Side-chain swaps in a nanobody against Ribonuclease 3

Our target was the RNase III domain of Ribonuclease 3 from Chloroflexus aurantiacus: LAELERAIGITFRDRTLLQTAFMHRSLFNEQPHLLNHLTDNERLEFLGDSVLHFVTTTWLFETFPDQDEATLTNWRAALVSTKGLAECAAQFNLGQYAYLSRGEDNPGGRSRQKLLADLFEALVGAIYLDQG

Our starting binder was this nanobody, numbered sequentially and not by an antibody scheme: EVQLVESGGGLVQPGGSLRLSCAASGFTLSRYAMSWVRQAPGKGLEWIGVILSSGVILYNPSLKSLVTISRDNSKNTLYLQMNSLRAEDTATYYCARTKEELGFPPKLEFDIWGQGTTVTVSS

Predicted complex (target, then binder):
């Protein structure tokens, strides 16, 4: 995980947040008893989704002052799509840090995209909580 | 040694189609945001669209129905497919790369440009 911190340029104050971002629910489906001590990343994903929408909206607003709201809305949807987020996650190799069950990595490319997109959102949520 | 080379321009009839290529060397194209821009004679630059490193494509809304941007990562090449061409599409077409790779949101500061390829739409 220190390698990831260097790649994204952030040093976490609470590394438990970073670790939680990579705790995929499939791990707990295979080993339910781990929920007694650990938490999956779904709440971080939920938070990260909102953070990504806000950051993307702000960026579009500032970067393209001559574009109308309908265009900016369409572009935001593309930027925060499952496919777009999955590619961002892949370029940082986020999948290599995920804690998964052995069987959850092969429902075709669409499911890999969803996993990677969820990891990216969870990471963003963790960054927001740790850094503001 | 970082280079962008456009090709595929030429004379085409109104209503025709043309595919432009932008061959990249010295860097991995998919790690950057890449843009197509055109300049008609006597006019300023007009953005056509940008493909982000994520694969997301943002098109100029006025041109969206006429163009398709794609890339082939195995050939390190960016493409611009143009259809239903009109005389007003006559221009020099450039591809460009951002100064920095990877980011969310991306930084869209383009500092590496090709020399351009000229498309003439005429009977």
């Amino acid at each position: 995980l220190a390698e990831l911190e260097r790649a994204i340029g952030i040093t976490f104050r609470d590394r438990t947040l970073l670790q939680t971002a990579f705790m995929h629910r499939s791990l707990f489906n295979e080993q339910p008893h781990l929920l007694n001590h650990l938490t999956d990343n779904e709440r971080l994903e939920f938070l990260g989704d909102s953070v990504l929408h806000f950051v993307t909206t702000t960026w579009l607003f500032e970067t393209f002052p001559d574009q109308d709201e309908a265009t900016l809305t369409n572009w935001r949807a593309a930027l925060v799509s499952t496919k777009g987020l999955a590619e961002c996650a892949a370029q940082f190799n986020l999948g290599q840090y995920a804690y998964l069950s052995r069987g959850e990595d092969n429902p075709g490319g669409r499911s890999r995209q969803k996993l990677l997109a969820d990891l990216f959102e969870a990471l963003v949520g963790a960054i927001y909580l740790d850094q503001g | 040694e970082v280079q962008l080379v456009e090709s595929g321009g030429g004379l085409v009839q109104p209503g025709g189609s043309l595919r432009l290529s932008c061959a990249a060397s010295g860097f991995t194209l998919s790690r950057y945001a890449m843009s197509w821009v055109r300049q008609a004679p006597g006019k300023g630059l007009e953005w056509i669209g940008v493909i982000l490193s994520s694969g997301v494509i943002l098109y100029n809304p006025s041109l969206k129905s006429l163009v398709t941007i794609s890339r082939d990562n195995s050939k390190n090449t960016l493409y611009l497919q143009m259809n239903s061409l009109r005389a007003e599409d006559t221009a020099t077409y450039y591809c460009a790369r951002t100064k920095e790779e990877l980011g969310f949101p991306p930084k869209l500061e383009f500092d590496i440009w090709g020399q351009g390829t000229t498309v003439t739409v005429s009977s």

Every structure and every gain or loss in binding here was computed, and none was checked by experiment.

We began with the starting design as the template, meaning the best design so far. The first variant swapped binder Val56 to Ile in CDR2 and Phe104 to Ile in CDR3. The valine had rested against target Ala78 and Leu79, the phenylalanine against target Leu52 and Phe120. If tested, this pair was expected to come out behind the template. No reliable pose emerged, so contacts could not explain the loss.

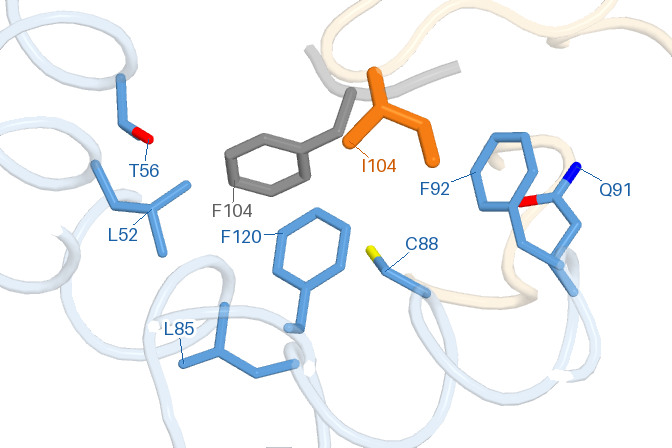
Binder Phe104 to Ile near target Leu52, Cys88, Phe92 and Phe120, with the old side chain gray, the new one orange and the target's residues blue. In every panel, a dashed line is a polar contact in that particular model; only those that persist from model to model count as bonds in the text.

Next came binder Ser54 to Asp and Val56 to Trp, both in CDR2. The serine had grazed target Gly84, Glu87, Cys88 and Gln91, while the valine lay on Ala78 and Leu79. Benchmarked against the template, this variant ranked lower for predicted binding. Its placement was uncertain, so charge repulsion from target Glu87 and crowding by the tryptophan remained only guesses.

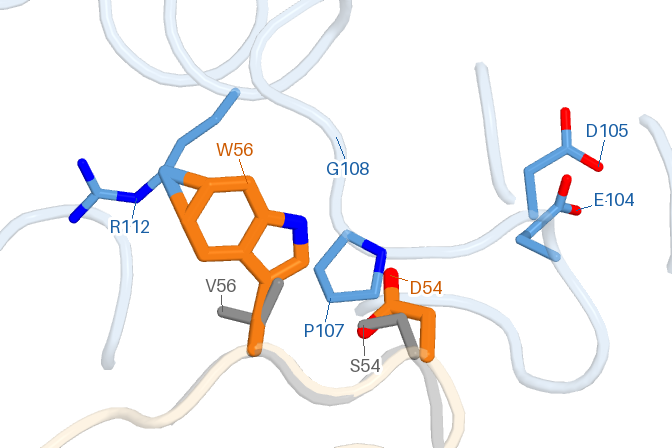
Binder Ser54 to Asp and Val56 to Trp, with the old binder overlaid on the new pose and target Glu104, Asp105 and Arg112 drawn.

Then binder Pro106 went to Leu. This CDR3 proline had lain against target Trp59 and made a backbone hydrogen bond to it. The computed effect was unfavorable for binding. No dependable pose was found, but proline restricts the backbone, and it may have held the loop in shape for that tryptophan.

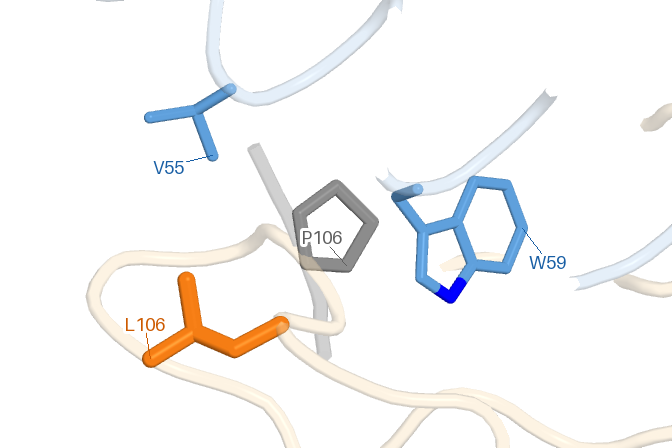
Binder Pro106 to Leu beside target Val55 and Trp59, with the old binder overlaid on the new pose.

Another variant paired binder Leu52 to Asn, in CDR2, with Phe104 to Leu. The old leucine had just reached target Leu79, and the phenylalanine had met the target's own Leu52 and Phe120. Together the swaps were predicted to reduce affinity. The complex could not be modelled with confidence, though a polar amide may have been a poor neighbor for a greasy surface.

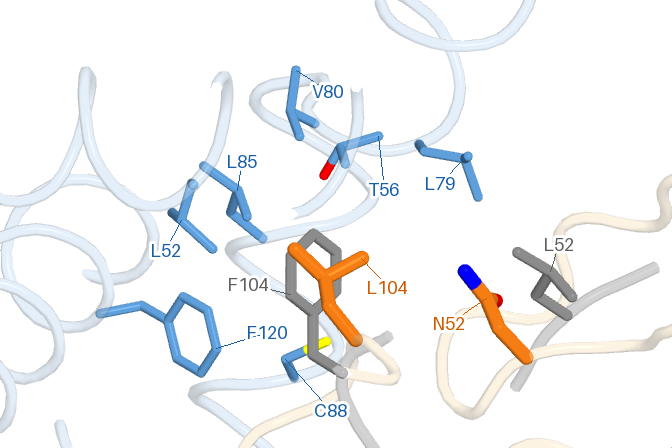
Binder Leu52 to Asn and Phe104 to Leu, with target Leu52, Leu79 and Phe120.

Within CDR3, binder Leu102 to Thr came with Pro106 to Ile. The leucine had brushed target Gln91, and the proline had engaged Trp59. With these swaps, the binder's modelled hold loosened. There was no trustworthy pose to inspect. Losing the proline was a plausible cause, since both replacements for it had fared badly, but the threonine could have contributed.

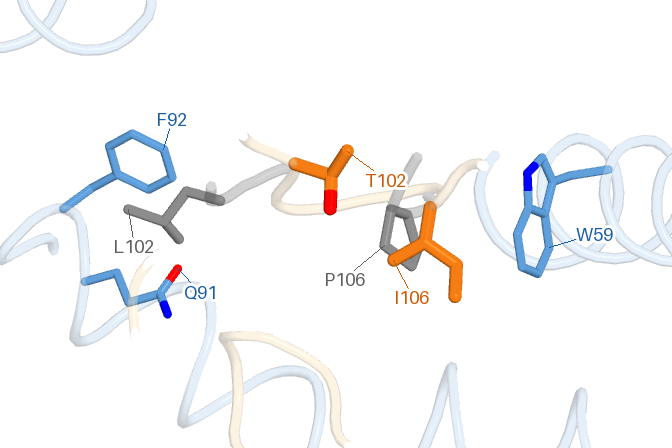
Binder Leu102 to Thr and Pro106 to Ile, with target Trp59, Gln91 and Phe92.

In the same loop, binder Gly103 went to Arg and Pro105 to Phe. The glycine had no consistent partner, while the proline sat on target Val55 and Trp59. In a test, this variant was expected to finish ahead of the template, and both swaps were carried forward. The phenylalanine kept the proline's partners and added target Thr56, and binder Leu108 gained target Thr63. The arginine found no lasting contact. The larger ring may have covered the surface better, although neither swap was isolated.

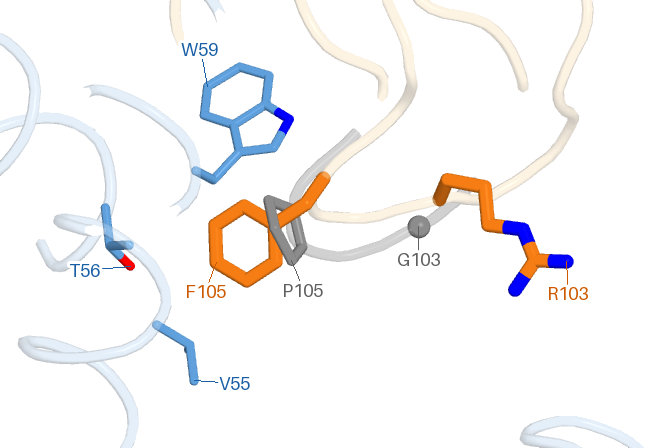
Binder Gly103 to Arg and Pro105 to Phe, with target Val55, Thr56 and Trp59.

On this new template, binder Leu108 went to Trp. The CDR3 leucine had leaned on target Thr63 and Phe64. Set against the template, the variant ranked about equally for predicted binding and was not kept. The binder adopted a different pose, with the new tryptophan against target Trp59 and Leu79 and a backbone hydrogen bond to Trp59. It apparently traded one arrangement for another of similar worth.

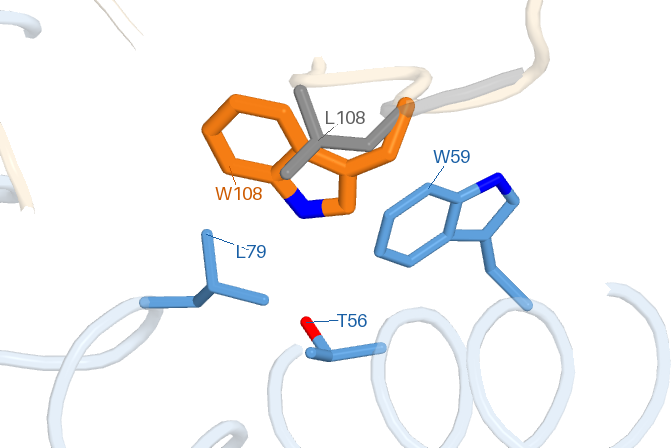
Binder Leu108 to Trp near target Thr56, Trp59 and Leu79, with the old binder overlaid on the new pose.

Next, binder Phe104 went to Leu and Phe105 back to Pro. In the template, the first ring now lay on target Leu85 and Cys88, the second on Val55, Thr56 and Trp59. The predicted effect on binding was strongly unfavorable. No convincing pose remained. Perhaps removing both neighboring rings left CDR3 with too little nonpolar surface to seat itself.

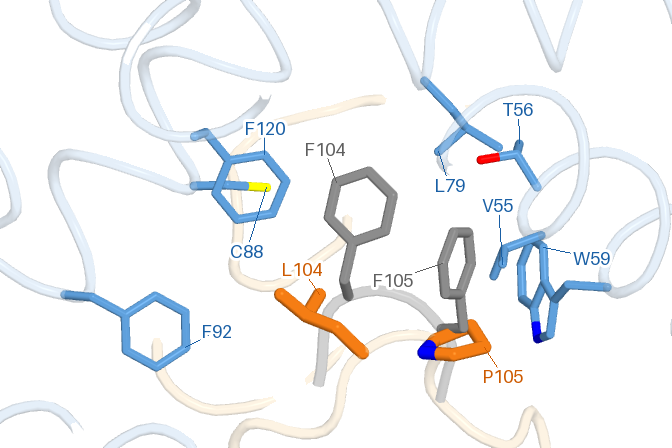
Binder Phe104 to Leu and Phe105 to Pro, with target Val55, Thr56, Trp59 and Cys88.

Binder Leu52 to Met was then combined with Phe104 to Leu. The old leucine had skimmed target Trp59 and Leu79, and the ring had touched Leu85 and Cys88. These swaps lowered the computed affinity. The methionine only grazed target Leu79, while the new leucine met Leu79 and Cys88. Binder Ser53 and Ser54 gained contacts, but binder Trp47 lost target Phe64, Leu58 lost target Trp59, and Ser30 lost its backbone hydrogen bond to target Gln91. Those losses may have outweighed the gains.

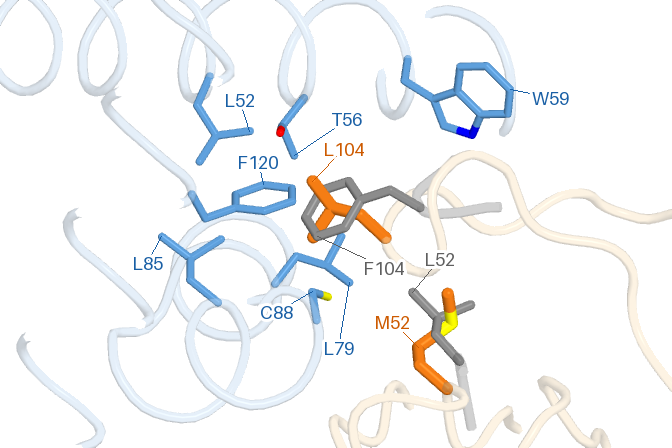
Binder Leu52 to Met and Phe104 to Leu, with target Trp59, Leu79, Leu85 and Cys88.

The following variant swapped binder Ser54 to Ile and Lys107 to Arg. The serine had lightly touched target Gly84, Glu87, Cys88 and Gln91, along one helix, and the CDR3 lysine had no stable contact. With this pair, the predicted grip slackened. The isoleucine met target Cys88 and made a backbone hydrogen bond to Gln91, while the arginine scarcely reached Trp59. The cost may have lain elsewhere, as binder Ser30, Val56 and Pro61 let go of target Gln91, Ala78 and Gln67, respectively.

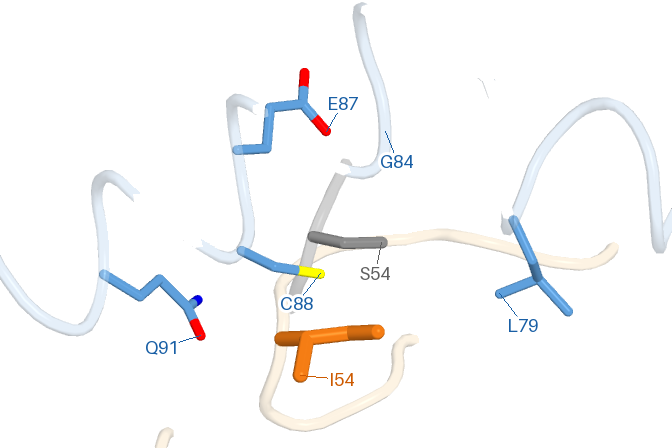
Binder Ser54 to Ile, with target Gly84, Glu87, Cys88 and Gln91.

Binder Ser54 to Ile also appeared with Phe104 to Leu, replacing the serine beside that helix and the ring on target Leu85 and Cys88. If tested, this variant was expected to come out about level, so the template stayed. Both new side chains settled on target Cys88, while binder Ser30, Ser53 and Leu102 lost contacts with target Gln91, possibly an even trade. Isoleucine at 54 was therefore not always a predicted liability.

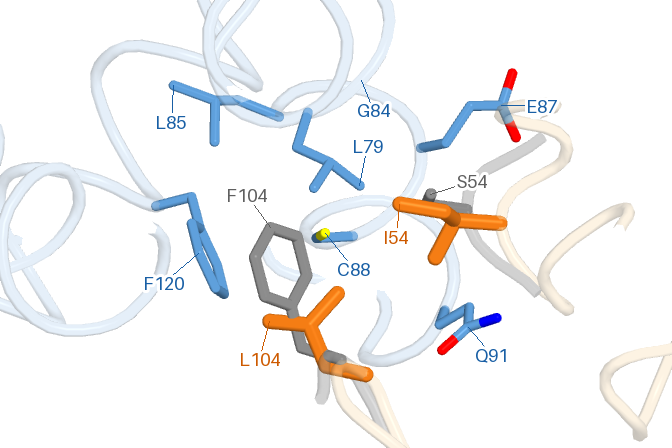
Binder Ser54 to Ile and Phe104 to Leu, with target Leu85, Cys88 and Gln91.

Then came binder Leu58 to Val and Phe105 to Tyr. The CDR2 leucine had spanned target Trp59, Phe64 and Trp75, and the phenylalanine had covered Val55, Thr56 and Trp59. Compared with the template, this variant ranked far lower for predicted binding. It had no reliable pose. Valine may have been too short for the aromatic cluster, or the tyrosine hydroxyl costly to bury, and the two possibilities could not be separated.

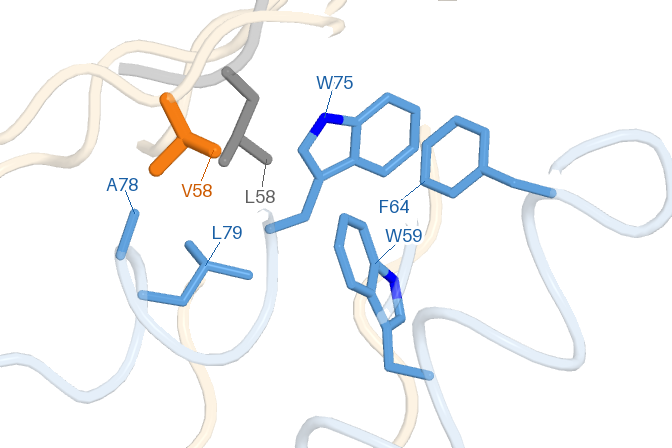
Binder Leu58 to Val, with target Trp59, Phe64 and Trp75.

Binder Phe105 to Leu was paired with Leu108 to Gln, changing the residues on target Val55, Thr56 and Trp59 and on Thr63 and Phe64, respectively. The computed effect was roughly neutral for binding, and the template stood. The new leucine kept the ring's partners, adding target Leu79 and a backbone hydrogen bond to Trp59, although binder Pro106 lost its packing there. Glutamine retained target Thr63 and Phe64. Position 105 thus seemed able to work without an aromatic ring.

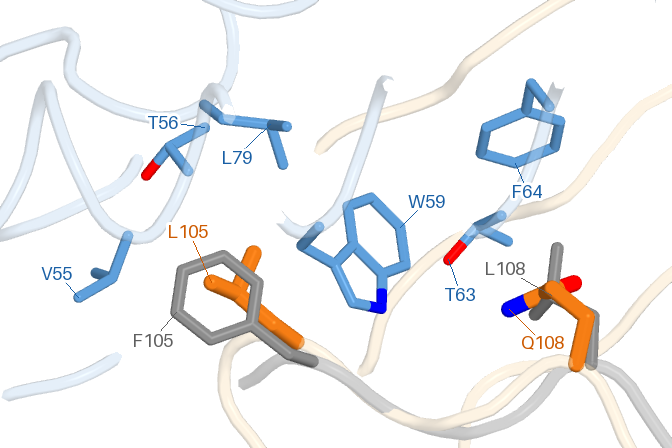
Binder Phe105 to Leu and Leu108 to Gln, with target Val55, Trp59, Thr63 and Phe64.

Back in CDR2, binder Ser53 went to Val and Ser54 to Phe. The first serine had made a backbone hydrogen bond to target Gln91, and the second had brushed that same helix. The swaps were predicted to leave affinity about the same, and neither was kept. The phenylalanine lay against target Leu79 and Cys88, but the valine only grazed Gln91. Elsewhere, packing gained on target Trp59, Leu79 and Phe92 may have been offset by losses at Gln67, Ala78 and Gln91.

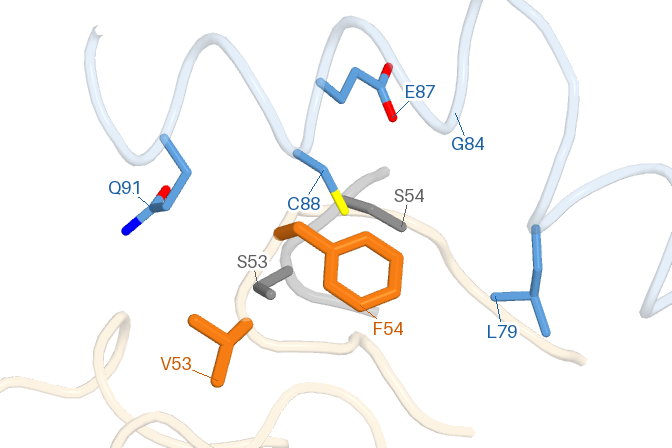
Binder Ser53 to Val and Ser54 to Phe, with target Leu79, Cys88 and Gln91.

Binder Phe104 to Leu was then made alone, removing the ring from target Leu85 and Cys88. With this swap, the modelled hold was essentially unchanged, and the template remained. The leucine touched target Cys88 and Phe120, amid mixed gains and losses elsewhere. An aliphatic side chain apparently sufficed, suggesting that the earlier setbacks on this template involving it arose from its companion swaps or from the combinations.

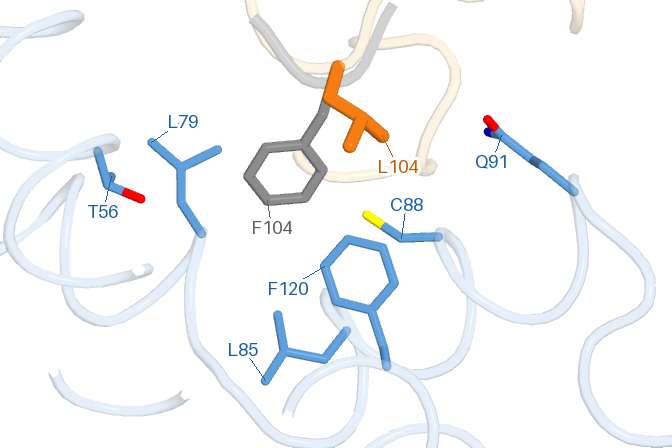
Binder Phe104 to Leu, with target Leu85, Cys88 and Phe120.

Another variant joined binder Val56 to Ile with Phe105 to Pro. The valine had contacted target Ala78 and Leu79, the ring Val55, Thr56 and Trp59. Put to a test, it was expected to roughly tie with the template, which was retained. The isoleucine met target Leu79 and Gly84, the proline kept Val55 and Trp59, and binder Ser53 gained a hydrogen bond to target Gln91. The cost of proline at 105 seemed to depend on the residues around it.

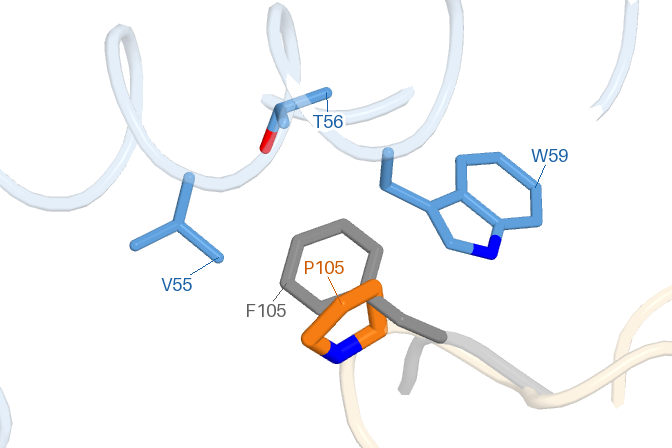
Binder Phe105 to Pro, with target Val55, Thr56 and Trp59.

Next were binder Ser54 to Asn and Phe104 to Leu. The serine had skimmed the target helix bearing Glu87 and Gln91, and the ring had rested on Leu85 and Cys88. Benchmarked against the template, the variant ranked about equally for predicted binding and was set aside. In an altered pose, the asparagine hydrogen-bonded to target Gln91 and the backbone of Glu87, while the leucine met Phe120. Those bonds may only have repaid the cost of shedding water.

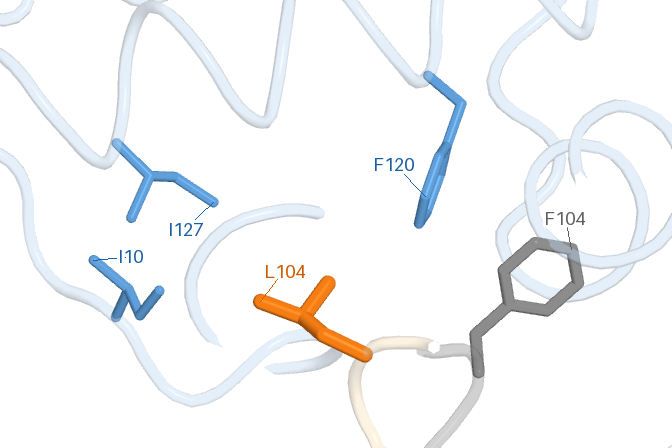
Binder Phe104 to Leu near target Ile10, Phe120 and Ile127, with the old binder overlaid on the new pose.

Binder Ser53 to Thr then came with Ser54 to Phe, replacing the serine whose backbone bonded to target Gln91 and its loosely engaged neighbor. The predicted effect was slightly favorable for binding, and this became the template. The ring lay across target Leu79, Glu87 and Cys88, with a backbone hydrogen bond to Gln91, which the threonine hardly touched. Packing grew on target Trp59, Leu79 and Phe92, while other contacts with Leu85 and Gln91 disappeared. Only position 53 distinguished this from the earlier valine version, so a hydroxyl may have suited that spot a little better.

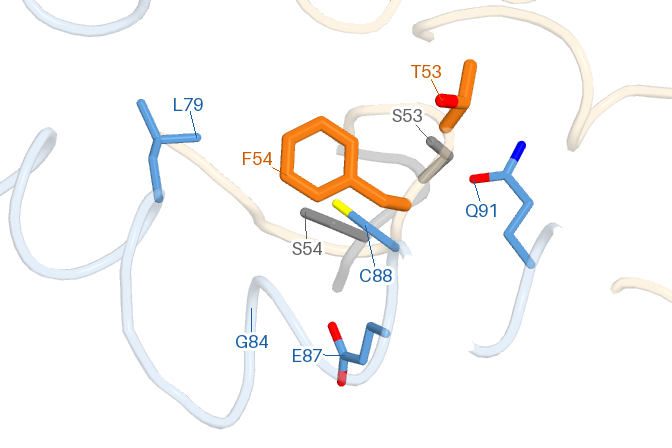
Binder Ser53 to Thr and Ser54 to Phe, with target Leu79, Glu87, Cys88 and Gln91.

From there, binder Phe104 went to Ile. The ring had by now settled against target Phe92 and Phe120. This swap was predicted to enhance affinity, and it was kept. Isoleucine held both partners and added target Cys88, while binder Phe54 gained target Gly84 and binder Leu102 regained target Gln91. The compact, branched side chain may have let both loops sit closer to the helix. The same swap had lost ground alongside Val56 to Ile in the starting design, so its benefit probably depended on context.

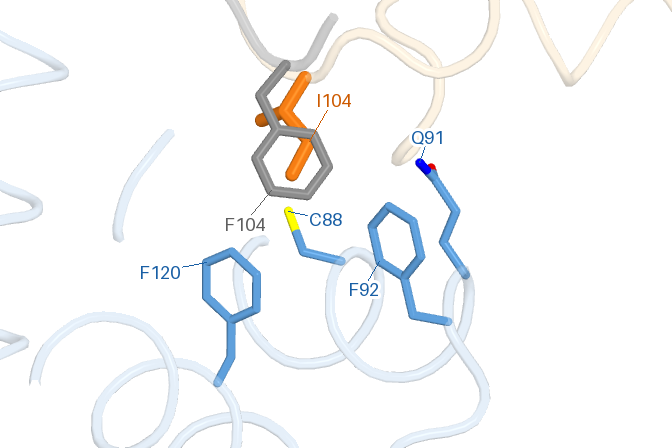
Binder Phe104 to Ile, with target Cys88, Gln91, Phe92 and Phe120.

That gave the best design overall, carrying Ser53 to Thr, Ser54 to Phe, Gly103 to Arg, Phe104 to Ile and Pro105 to Phe. It ranked far above the start for predicted binding, with moderate confidence in its modelled interface.

Its sequence was: EVQLVESGGGLVQPGGSLRLSCAASGFTLSRYAMSWVRQAPGKGLEWIGVILTFGVILYNPSLKSLVTISRDNSKNTLYLQMNSLRAEDTATYYCARTKEELRIFPKLEFDIWGQGTTVTVSS

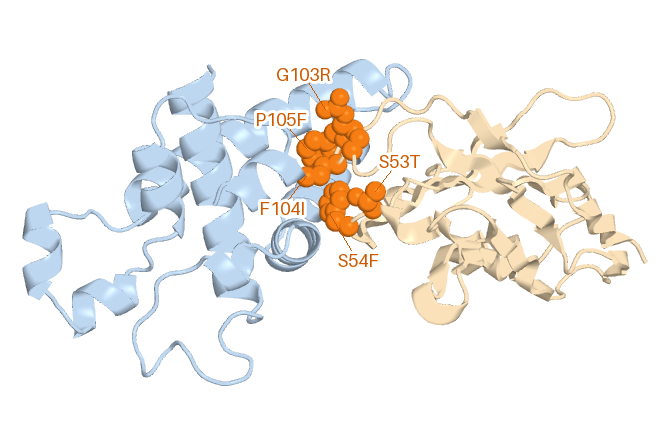
The whole final complex, with the target pale blue, the binder pale orange and the side chains that differ from the start as orange spheres.

So what did this target want? The predictions favored mostly nonpolar coverage of its helices. Around target Trp59, they favored proline at binder 106, with its backbone hydrogen bond, and a sizable hydrophobic residue at 105, either phenylalanine or, in one pairing, leucine. The best design also kept binder Leu52 on target Trp59, binder Leu58 and framework Trp47 on target Phe64 and Trp75, and binder Val56 on target Ala78 and Leu79. Binder 108 appeared more forgiving.

Around target Cys88, the predictions slightly favored phenylalanine at binder 54 with threonine at 53, which hydrogen-bonded to target Gln91 in the final model. With those in place, they preferred isoleucine at binder 104, facing target Phe92 and Phe120.

They argued against replacing binder Pro106, and strongly against pairing Leu104 with Pro105 or Val58 with Tyr105. Variants with Asn or Met at binder 52, or Asp54 with Trp56, also fell behind. Most of those warnings came from paired swaps, so they applied more firmly to the combinations than to any single residue.